The target is a resolvase/invertase-type recombinase catalytic domain-containing protein from Frankia.

Target sequence: MTTARSAAFGYIAVQHADEAEIEQFHDELMAYAKDHTLAIVEIYVDRRIIPGSLLRPGLDILISSLKEYDSARVLVPTADHLSPADSVRTAILAHLTALRAVVVVTA

Starting nanobody, numbered sequentially along the chain: EVQLVESGGGLVQAGGSLRLFCAASGFTISLSAIAWLRQAPGKRREWVALILENGQGFYADSVKDRFTISRDNAKNTVSLQMNSLKPEDTAIYFCARGWINRNGLWGQGTQVTVSS

Backbone model:
């Protein structure tokens, strides 16, 4: 019997590094995971995101981790964490979907 | 050992076309998303296009409908076809793996100069 490997991850991206805000988002993702019986493998954080930029080292590590799983959920506080710029957000969503990840907006 | 090398740049008149190439060595390019970025003098590096492992392409608004990103997995390359070039497309163009250049894959880039 082959069991598909699935995982849950969190992703937080902020334009400025407000650590209290990041901690609040982190706690929200953890609370969501507990309420839905999800074990989060890791929460990745990108700080000082520039809208329209592809520079997202935390996302890049998340992408690499997803390739080790058959499916995953990626928890984000709001869709703006993927990007406020529509073209970048579309590309991020398409990449996650191609790796069989489902984005879950927890707010 | 792991390396991306850009080529195909040059001088072209506005309205013209160029095709850039990103060649991979030391890894199989089909296993990674590949991005094209560009940097004009005095400006920050901006994304141009991204191609996923499955061949799906995405573009910055400023180049949409003029540029096309594609893969040639047999040649271990990704290319960027640039049509209807404008002077504001003048920049050094770089290719990179994934969502950052964290693997140290910063080549010299390839210069594109569009004259009016």
């Amino acid at each position: 019997m082959t069991t598909a490997r699935s995982a849950a991850f969190g992703y937080i991206a902020v334009q400025h590094a407000d650590e209290a805000e990041i901690e609040q988002f982190h706690d929200e993702l953890m609370a969501y995971a507990k309420d839905h019986t999800l074990a989060i493998v890791e929460i990745y954080v990108d700080r000082r995101i520039i809208p329209g930029s592809l520079l997202r080292p935390g996302l890049d590590i998340l992408i690499s981790s997803l390739k080790e799983y058959d499916s995953a959920r990626v928890l984000v506080p709001t869709a703006d964490h993927l990007s406020p710029a529509d073209s970048v957000r579309t590309a991020i969503l398409a990449h996650l979907t191609a790796l069989r990840a489902v984005v879950v907006v927890t707010a | 050992e792991v390396q991306l090398v850009e080529s195909g740049g040059g001088l072209v008149q506005a309205g013209g076309s160029l095709r850039l190439f990103c060649a991979a060595s030391g890894f199989t390019i089909s296993l990674s998303a590949i991005a094209w970025l560009r940097q004009a003098p005095g400006k920050r590096r901006e994304w141009v296009a991204l191609i996923l492992e499955n061949g799906q392409g995405f573009y910055a608004d400023s180049v949409k409908d003029r540029f096309t990103i594609s893969r040639d997995n047999a040649k271990n390359t990704v290319s960027l076809q640039m049509n209807s070039l404008k002077p504001e497309d003048t920049a050094i163009y770089f290719c990179a793996r994934g969502w950052i250049n964290r693997n140290g894959l910063w080549g010299q880039g390839t210069q594109v100069t569009v004259s009016s």

All structures and binding effects described here are computed, not measured.

The first step is Leu52Trp in the binder's CDR2, where leucine rests against Ala94 and His95 on a target helix. Predicted binding falls far below that of the starting design. The variant has no reliable pose, perhaps because tryptophan is too bulky to sit against this helix.

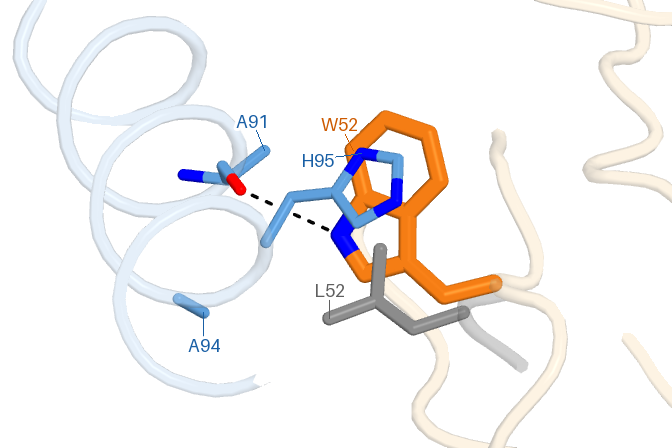
Leu52Trp beside target Ala91, Ala94 and His95, with the old side chain gray, the new one orange and target residues blue. In every panel, a dashed line is a polar contact in that particular model; the text follows the consensus of the predictions, so the two can differ.

Next comes Ile100Trp in CDR3, replacing a side chain that lies against the target's Pro57 and Asp60. The modelled interaction suffers badly. No convincing complex emerges, and a large ring may be hard to accommodate here too.

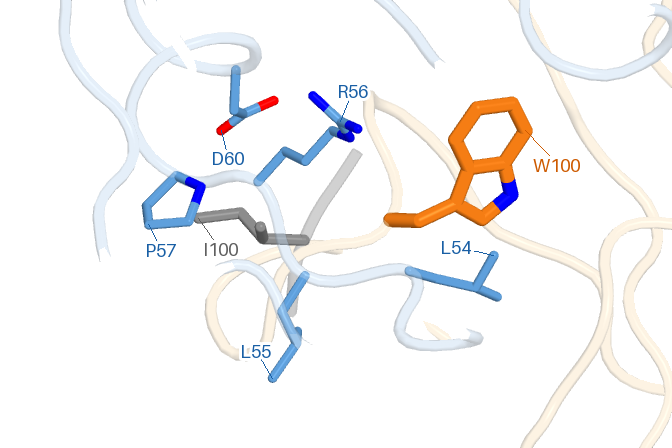
Ile100Trp with target Leu54 through Pro57 and Asp60.

Gly98Leu and Trp99Asp change CDR3 together. Gly98 only grazes target Asp60, but Trp99 nestles among target Leu54, Leu59, Asp60, Ala91, Ile92 and His95. It also hydrogen-bonds to His95 and, through its backbone, to Arg56 and Asp60. The pair renders the binder a far weaker predicted partner, with no dependable pose. Putting a small, charged residue in a largely hydrophobic pocket is the likelier cause.

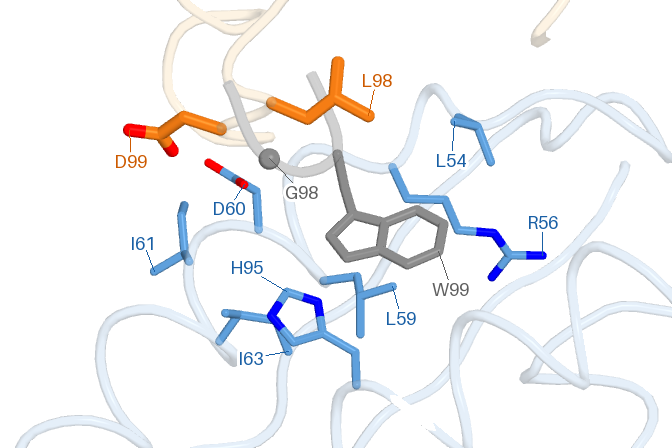
Gly98Leu and Trp99Asp laid onto the earlier pose, with target residues including Leu54, Leu59, Asp60 and His95.

Leu50Gln in CDR2 and Gly98Asn replace residues that merely brush target Ala91 and Asp60, respectively. In predicted binding, the starting design holds a wide advantage. The variant cannot be placed with confidence, which such light contacts do not explain. Position 50 may need to be nonpolar, or the loop may need glycine's flexibility.

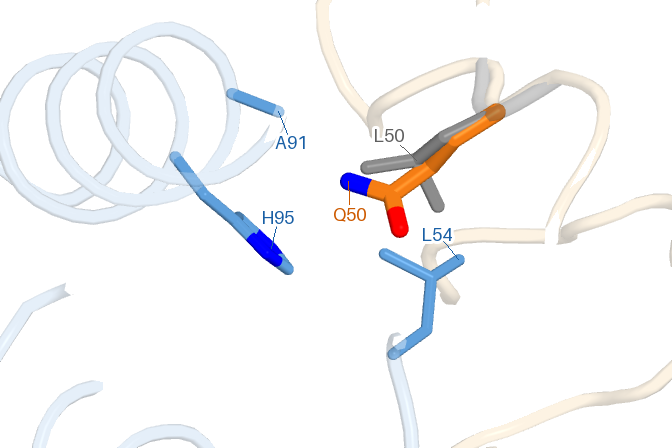
Leu50Gln laid onto the earlier pose, with target Leu54, Ala91 and His95.

The next step combines Ile34Met, at a CDR1 position with no steady target contact, and Ile100Asn, beside target Pro57 and Asp60. The computed effect on binding is an improvement, and this variant becomes the working design. Met34 still makes no steady contact, while Asn100 keeps the same neighbors. A small polar side chain may suit the company of a charged aspartate, although methionine could also help from within the fold.

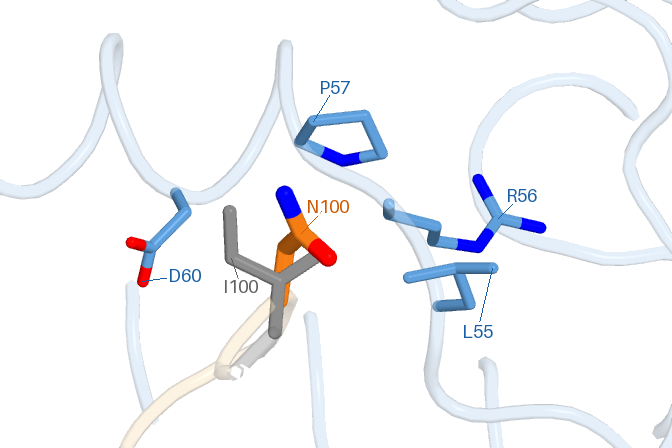
Ile100Asn with target Leu55, Arg56, Pro57 and Asp60.

Consider Leu31Ser in CDR1, where the backbone hydrogen-bonds to target Lys67. It improves predicted binding and joins the working design. The bond survives, as it needs no particular side chain. The contacts do not explain the gain, but serine may be more comfortable than a greasy leucine with little to pack against.

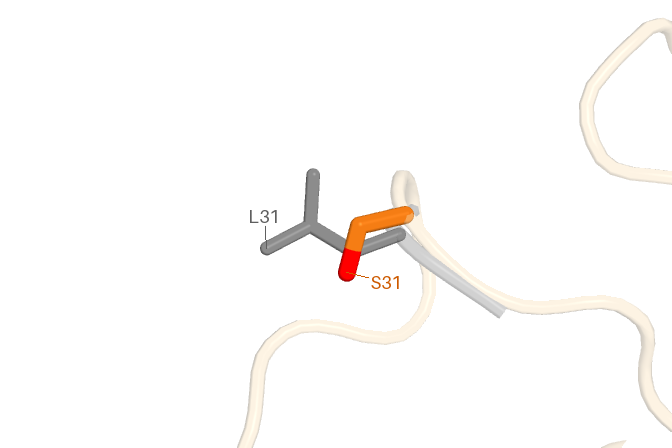
Leu31Ser, with no target residue close enough to be drawn.

Leu50Phe and Asn101His, the latter in CDR3, alter residues that now lean on Leu54 and Leu55, respectively, in a target loop. The result is a predicted gain over the working design, and both are kept. Phe50 and His101 each pack against target Leu54. The binder's framework Trp47 gains a hydrogen bond to the backbone of target Gly52, while Trp99 loses touch with target Ile63. Two rings may enclose the leucine more snugly, though neither can be credited alone.

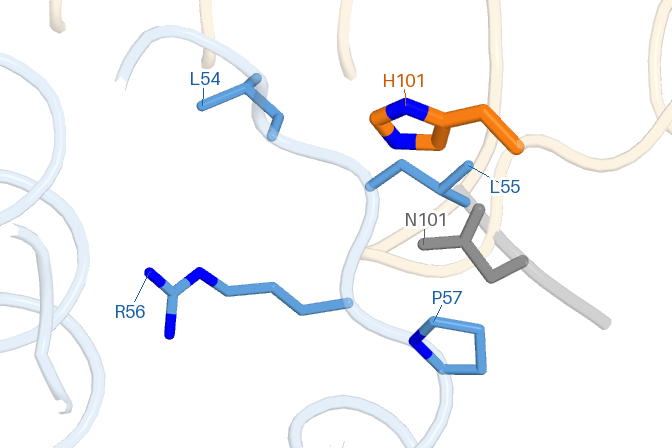
Asn101His with target Leu54, Leu55, Arg56 and Pro57.

Ser31Asp and Ser32Tyr sit in CDR1 near target Lys67, which Ser31 holds through its backbone and Ser32 scarcely reaches. The modelled interaction is essentially unaffected, so the working design stays. Asp31 keeps the backbone bond without adding a salt bridge, and Tyr32 remains marginal. Neither side chain seems to find anything new to grip.

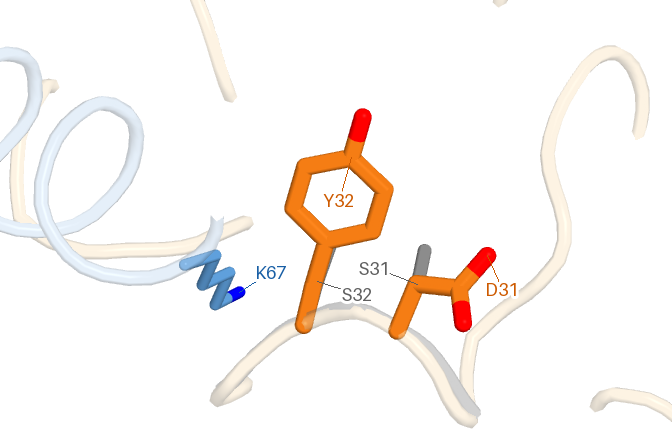
Ser31Asp and Ser32Tyr with target Lys67.

Phe50Gly comes with Glu53Tyr in CDR2. Phe50 covers target Leu54, while Glu53 forms a salt bridge with target Lys67 and both packs against and hydrogen-bonds to His95. Together they leave the binder with much weaker expected binding. No trustworthy pose remains. Glycine cannot supply the packing and tyrosine lacks the charge, so either could be responsible.

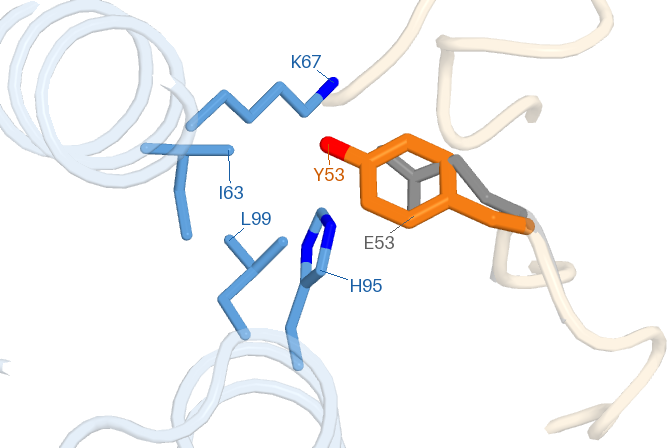
Glu53Tyr laid onto the earlier pose, with target Ile63, Lys67, His95 and Leu99.

Ser32Met and Leu52Phe change a faint contact with target Lys67 and the packing against Ala94 and His95. The predicted advantage goes to the working design. Met32 stays peripheral, while Phe52 reaches target Ala98 as well. Binder Ala33 and Leu37 gain contacts, but Phe50 leaves target Leu54, and Trp47 shifts its hydrogen bond from target Gly52 to Ser87. As with tryptophan, extra bulk at 52 may disturb the fit.

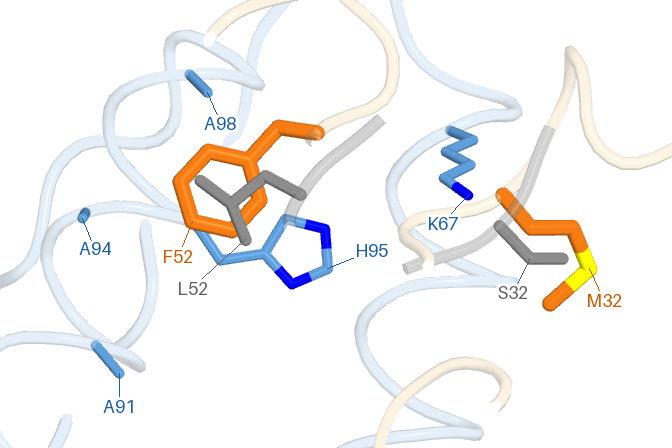
Ser32Met and Leu52Phe with target Lys67, Ala91, Ala94, His95 and Ala98.

Gly98Thr and Asn100Lys both lie near target Asp60, which the glycine skims and the asparagine contacts along with Pro57. The effect on computed binding is a steep reduction. Lys100 gains a salt bridge to Asp60 but gives up Pro57, and Thr98 adds little. Trp99 makes new contacts yet loses its backbone bond to Asp60, while Trp47 and Phe50 let go of target Gly52 and Leu54. One new charge pair apparently cannot pay for this rearrangement.

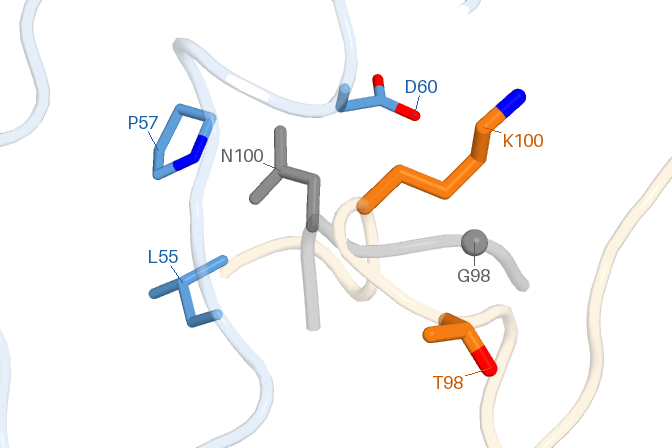
Gly98Thr and Asn100Lys with target Leu55, Pro57 and Asp60.

Take Ser32Arg with Phe58Ser. Ser32 hardly meets target Lys67, whereas Phe58 in CDR2 spreads over target Thr90, Ala91 and Ala94. The pair sharply worsens predicted binding. Arg32 forms a salt bridge with target Asp60 but sits close to the equally positive Lys67. Ser58 retains only Ala91, and Trp47 loses its bond to target Gly52. Repulsion and lost packing may both contribute.

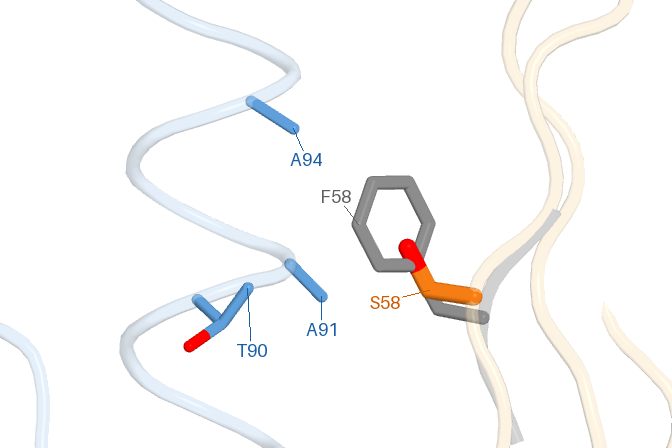
Phe58Ser with target Thr90, Ala91 and Ala94.

Phe58Leu and Trp99Ser replace the ring on that same helical patch and the ring in the pocket between target Leu54, Leu59, Ile92 and His95. The result is a large predicted loss relative to the working design. No credible pose is found. Serine would leave the pocket mostly empty, probably a greater cost than trimming Phe58.

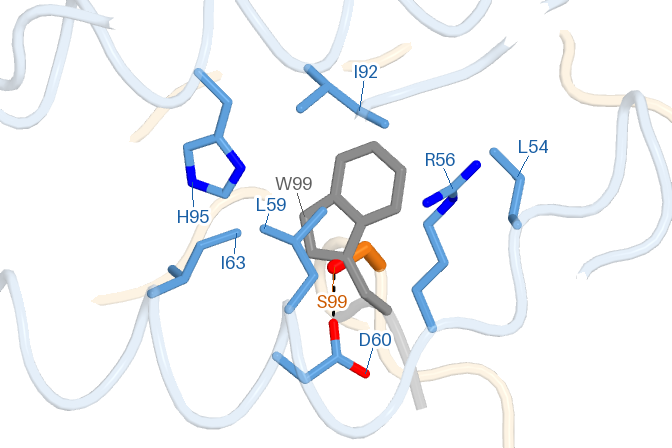
Trp99Ser with target residues including Leu54, Leu59, Ile92 and His95.

Ser31Arg and Asn100Tyr revisit the backbone bond to target Lys67 and the contact with Pro57 and Asp60. The modelled interaction suffers. Arg31 preserves the bond, and Tyr100 adds target Leu55 to its neighbors, so lost contacts are not the explanation. Positive charge near Lys67 or a large ring at 100 could be unfavorable.

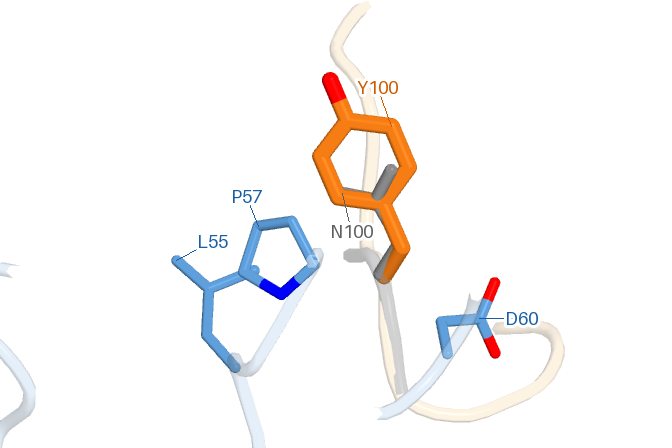
Asn100Tyr with target Leu55, Pro57 and Asp60.

Ala35Pro changes a CDR1 residue just within reach of target Leu54, and Phe58Arg changes the cover over Thr90, Ala91 and Ala94. They make the binder far less effective in the prediction, leaving its placement uncertain. Proline may distort the backbone, and a charged arginine seems a poor match for a mostly nonpolar patch.

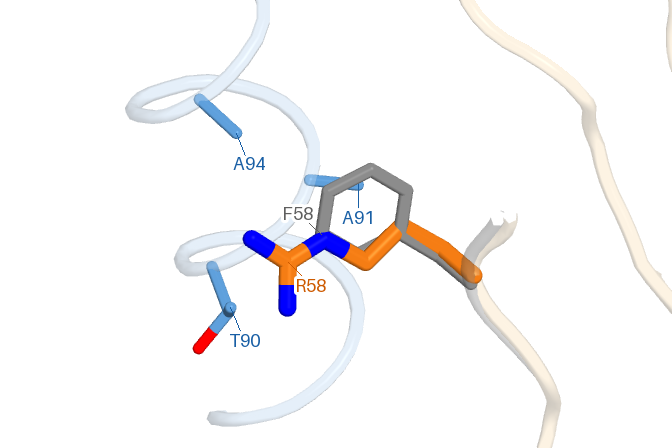
Phe58Arg laid onto the earlier pose, with target Thr90, Ala91 and Ala94.

Phe58Val and Asn100Leu act on the target's Thr90–Ala94 patch and on Pro57 and Asp60, respectively. On computed binding, the working design is well ahead. Leu100 keeps both neighbors, but Val58 reaches only Ala94. Binder Trp47, Glu53 and Trp99 pick up packing, although Trp47 loses its bond to target Gly52. Valine is probably too short to replace the ring, and leucine may forfeit any benefit of polarity at 100.

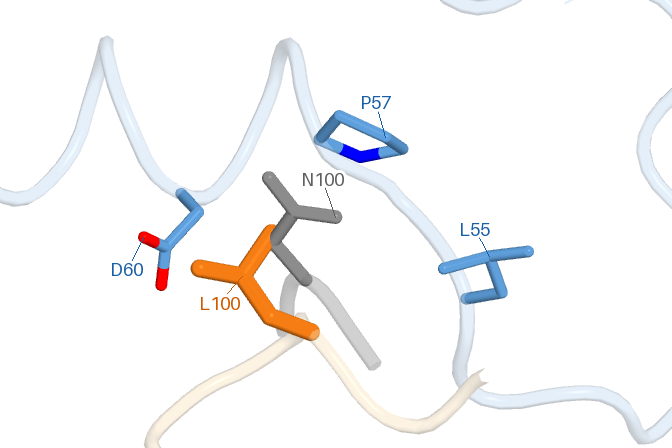
Asn100Leu with target Leu55, Pro57 and Asp60.

Trp99Leu and Arg102Thr pair the pocket residue with a CDR3 arginine that now only grazes target Leu55. The expected effect on binding is a severe reduction, and no well-defined complex appears. Hydrophobicity alone may not suffice at 99, since leucine has neither tryptophan's breadth nor its ability to form a side-chain hydrogen bond.

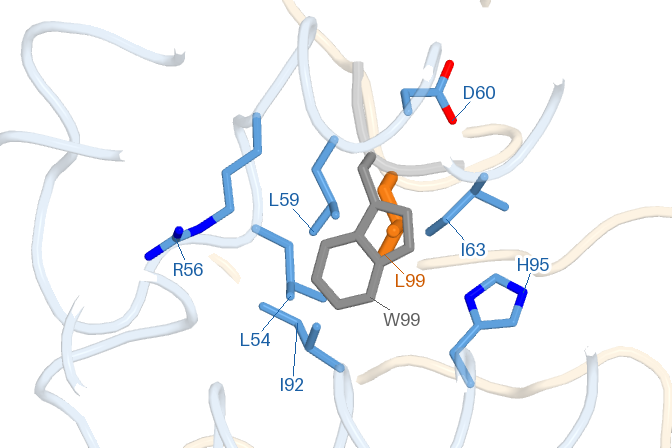
Trp99Leu with target residues including Leu54, Leu59, Ile92 and His95.

Now consider Arg102Lys alone, at that glancing contact with target Leu55. It leaves predicted binding about the same and is not carried forward. Lysine keeps the charge and touches Leu55 just as lightly, suggesting that little depends on arginine's particular shape.

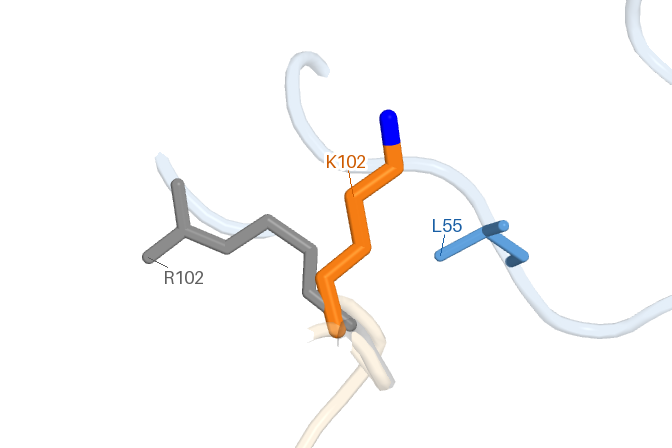
Arg102Lys with target Leu55.

Phe50Leu and Glu53Arg replace the ring on target Leu54 and the acid that engages Lys67 and His95. The outcome is a heavy predicted loss, with no reliable pose. Leucine at 50 was compatible with earlier complexes, so suspicion falls on Arg53, which would face Lys67 with the same charge.

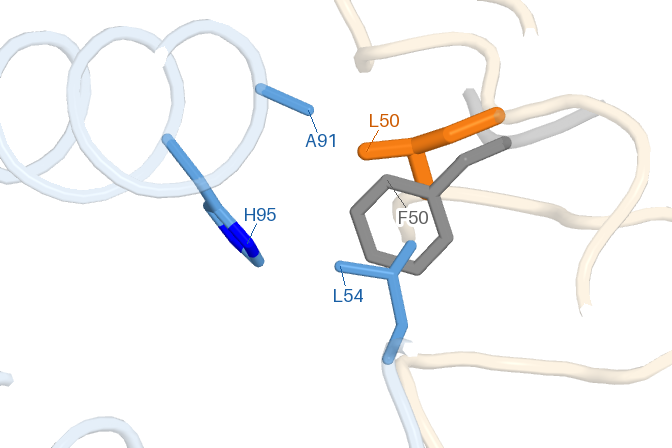
Phe50Leu laid out with target Leu54, Ala91 and His95.

The best design overall carries Leu31Ser, Ile34Met, Leu50Phe, Ile100Asn and Asn101His. It is predicted to bind far better than the starting nanobody, and its interface is modelled with confidence.

Final sequence: EVQLVESGGGLVQAGGSLRLFCAASGFTISSSAMAWLRQAPGKRREWVAFILENGQGFYADSVKDRFTISRDNAKNTVSLQMNSLKPEDTAIYFCARGWNHRNGLWGQGTQVTVSS

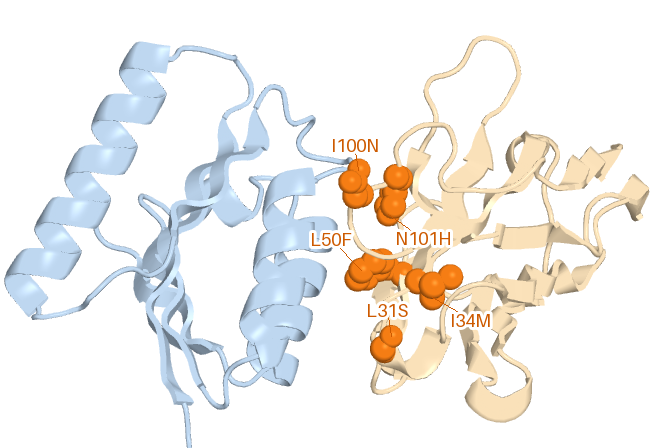
The final complex, with the target pale blue, the binder pale orange and the side chains that differ from the start as orange spheres.

The predictions favor a binder built around Trp99, which fills the pocket lined by target Leu54, Leu59, Ala91, Ile92 and His95 while its backbone bonds to Arg56 and Asp60. Binder Trp47, Phe50 and His101 gather rings around target Leu54, with Trp47 also bonding to the backbone of Gly52. Along the target helix, the preference is for a broad ring at binder position 58 over Thr90, Ala91 and Ala94, and a moderate-sized leucine at 52 against Ala94 and His95. Binder Glu53 supplies the negative charge for target Lys67.

At the edges, the predictions favor small polar residues at binder positions 31 and 100, while 102 accepts lysine or arginine. They argue against tryptophan at 100, aromatic bulk at 52, positive charge near target Lys67, and replacing Gly98 or the rings at 58 and 99, though the evidence for those last points comes from paired substitutions. An added contact or salt bridge appears to be worth little when the existing fit is disturbed to make it.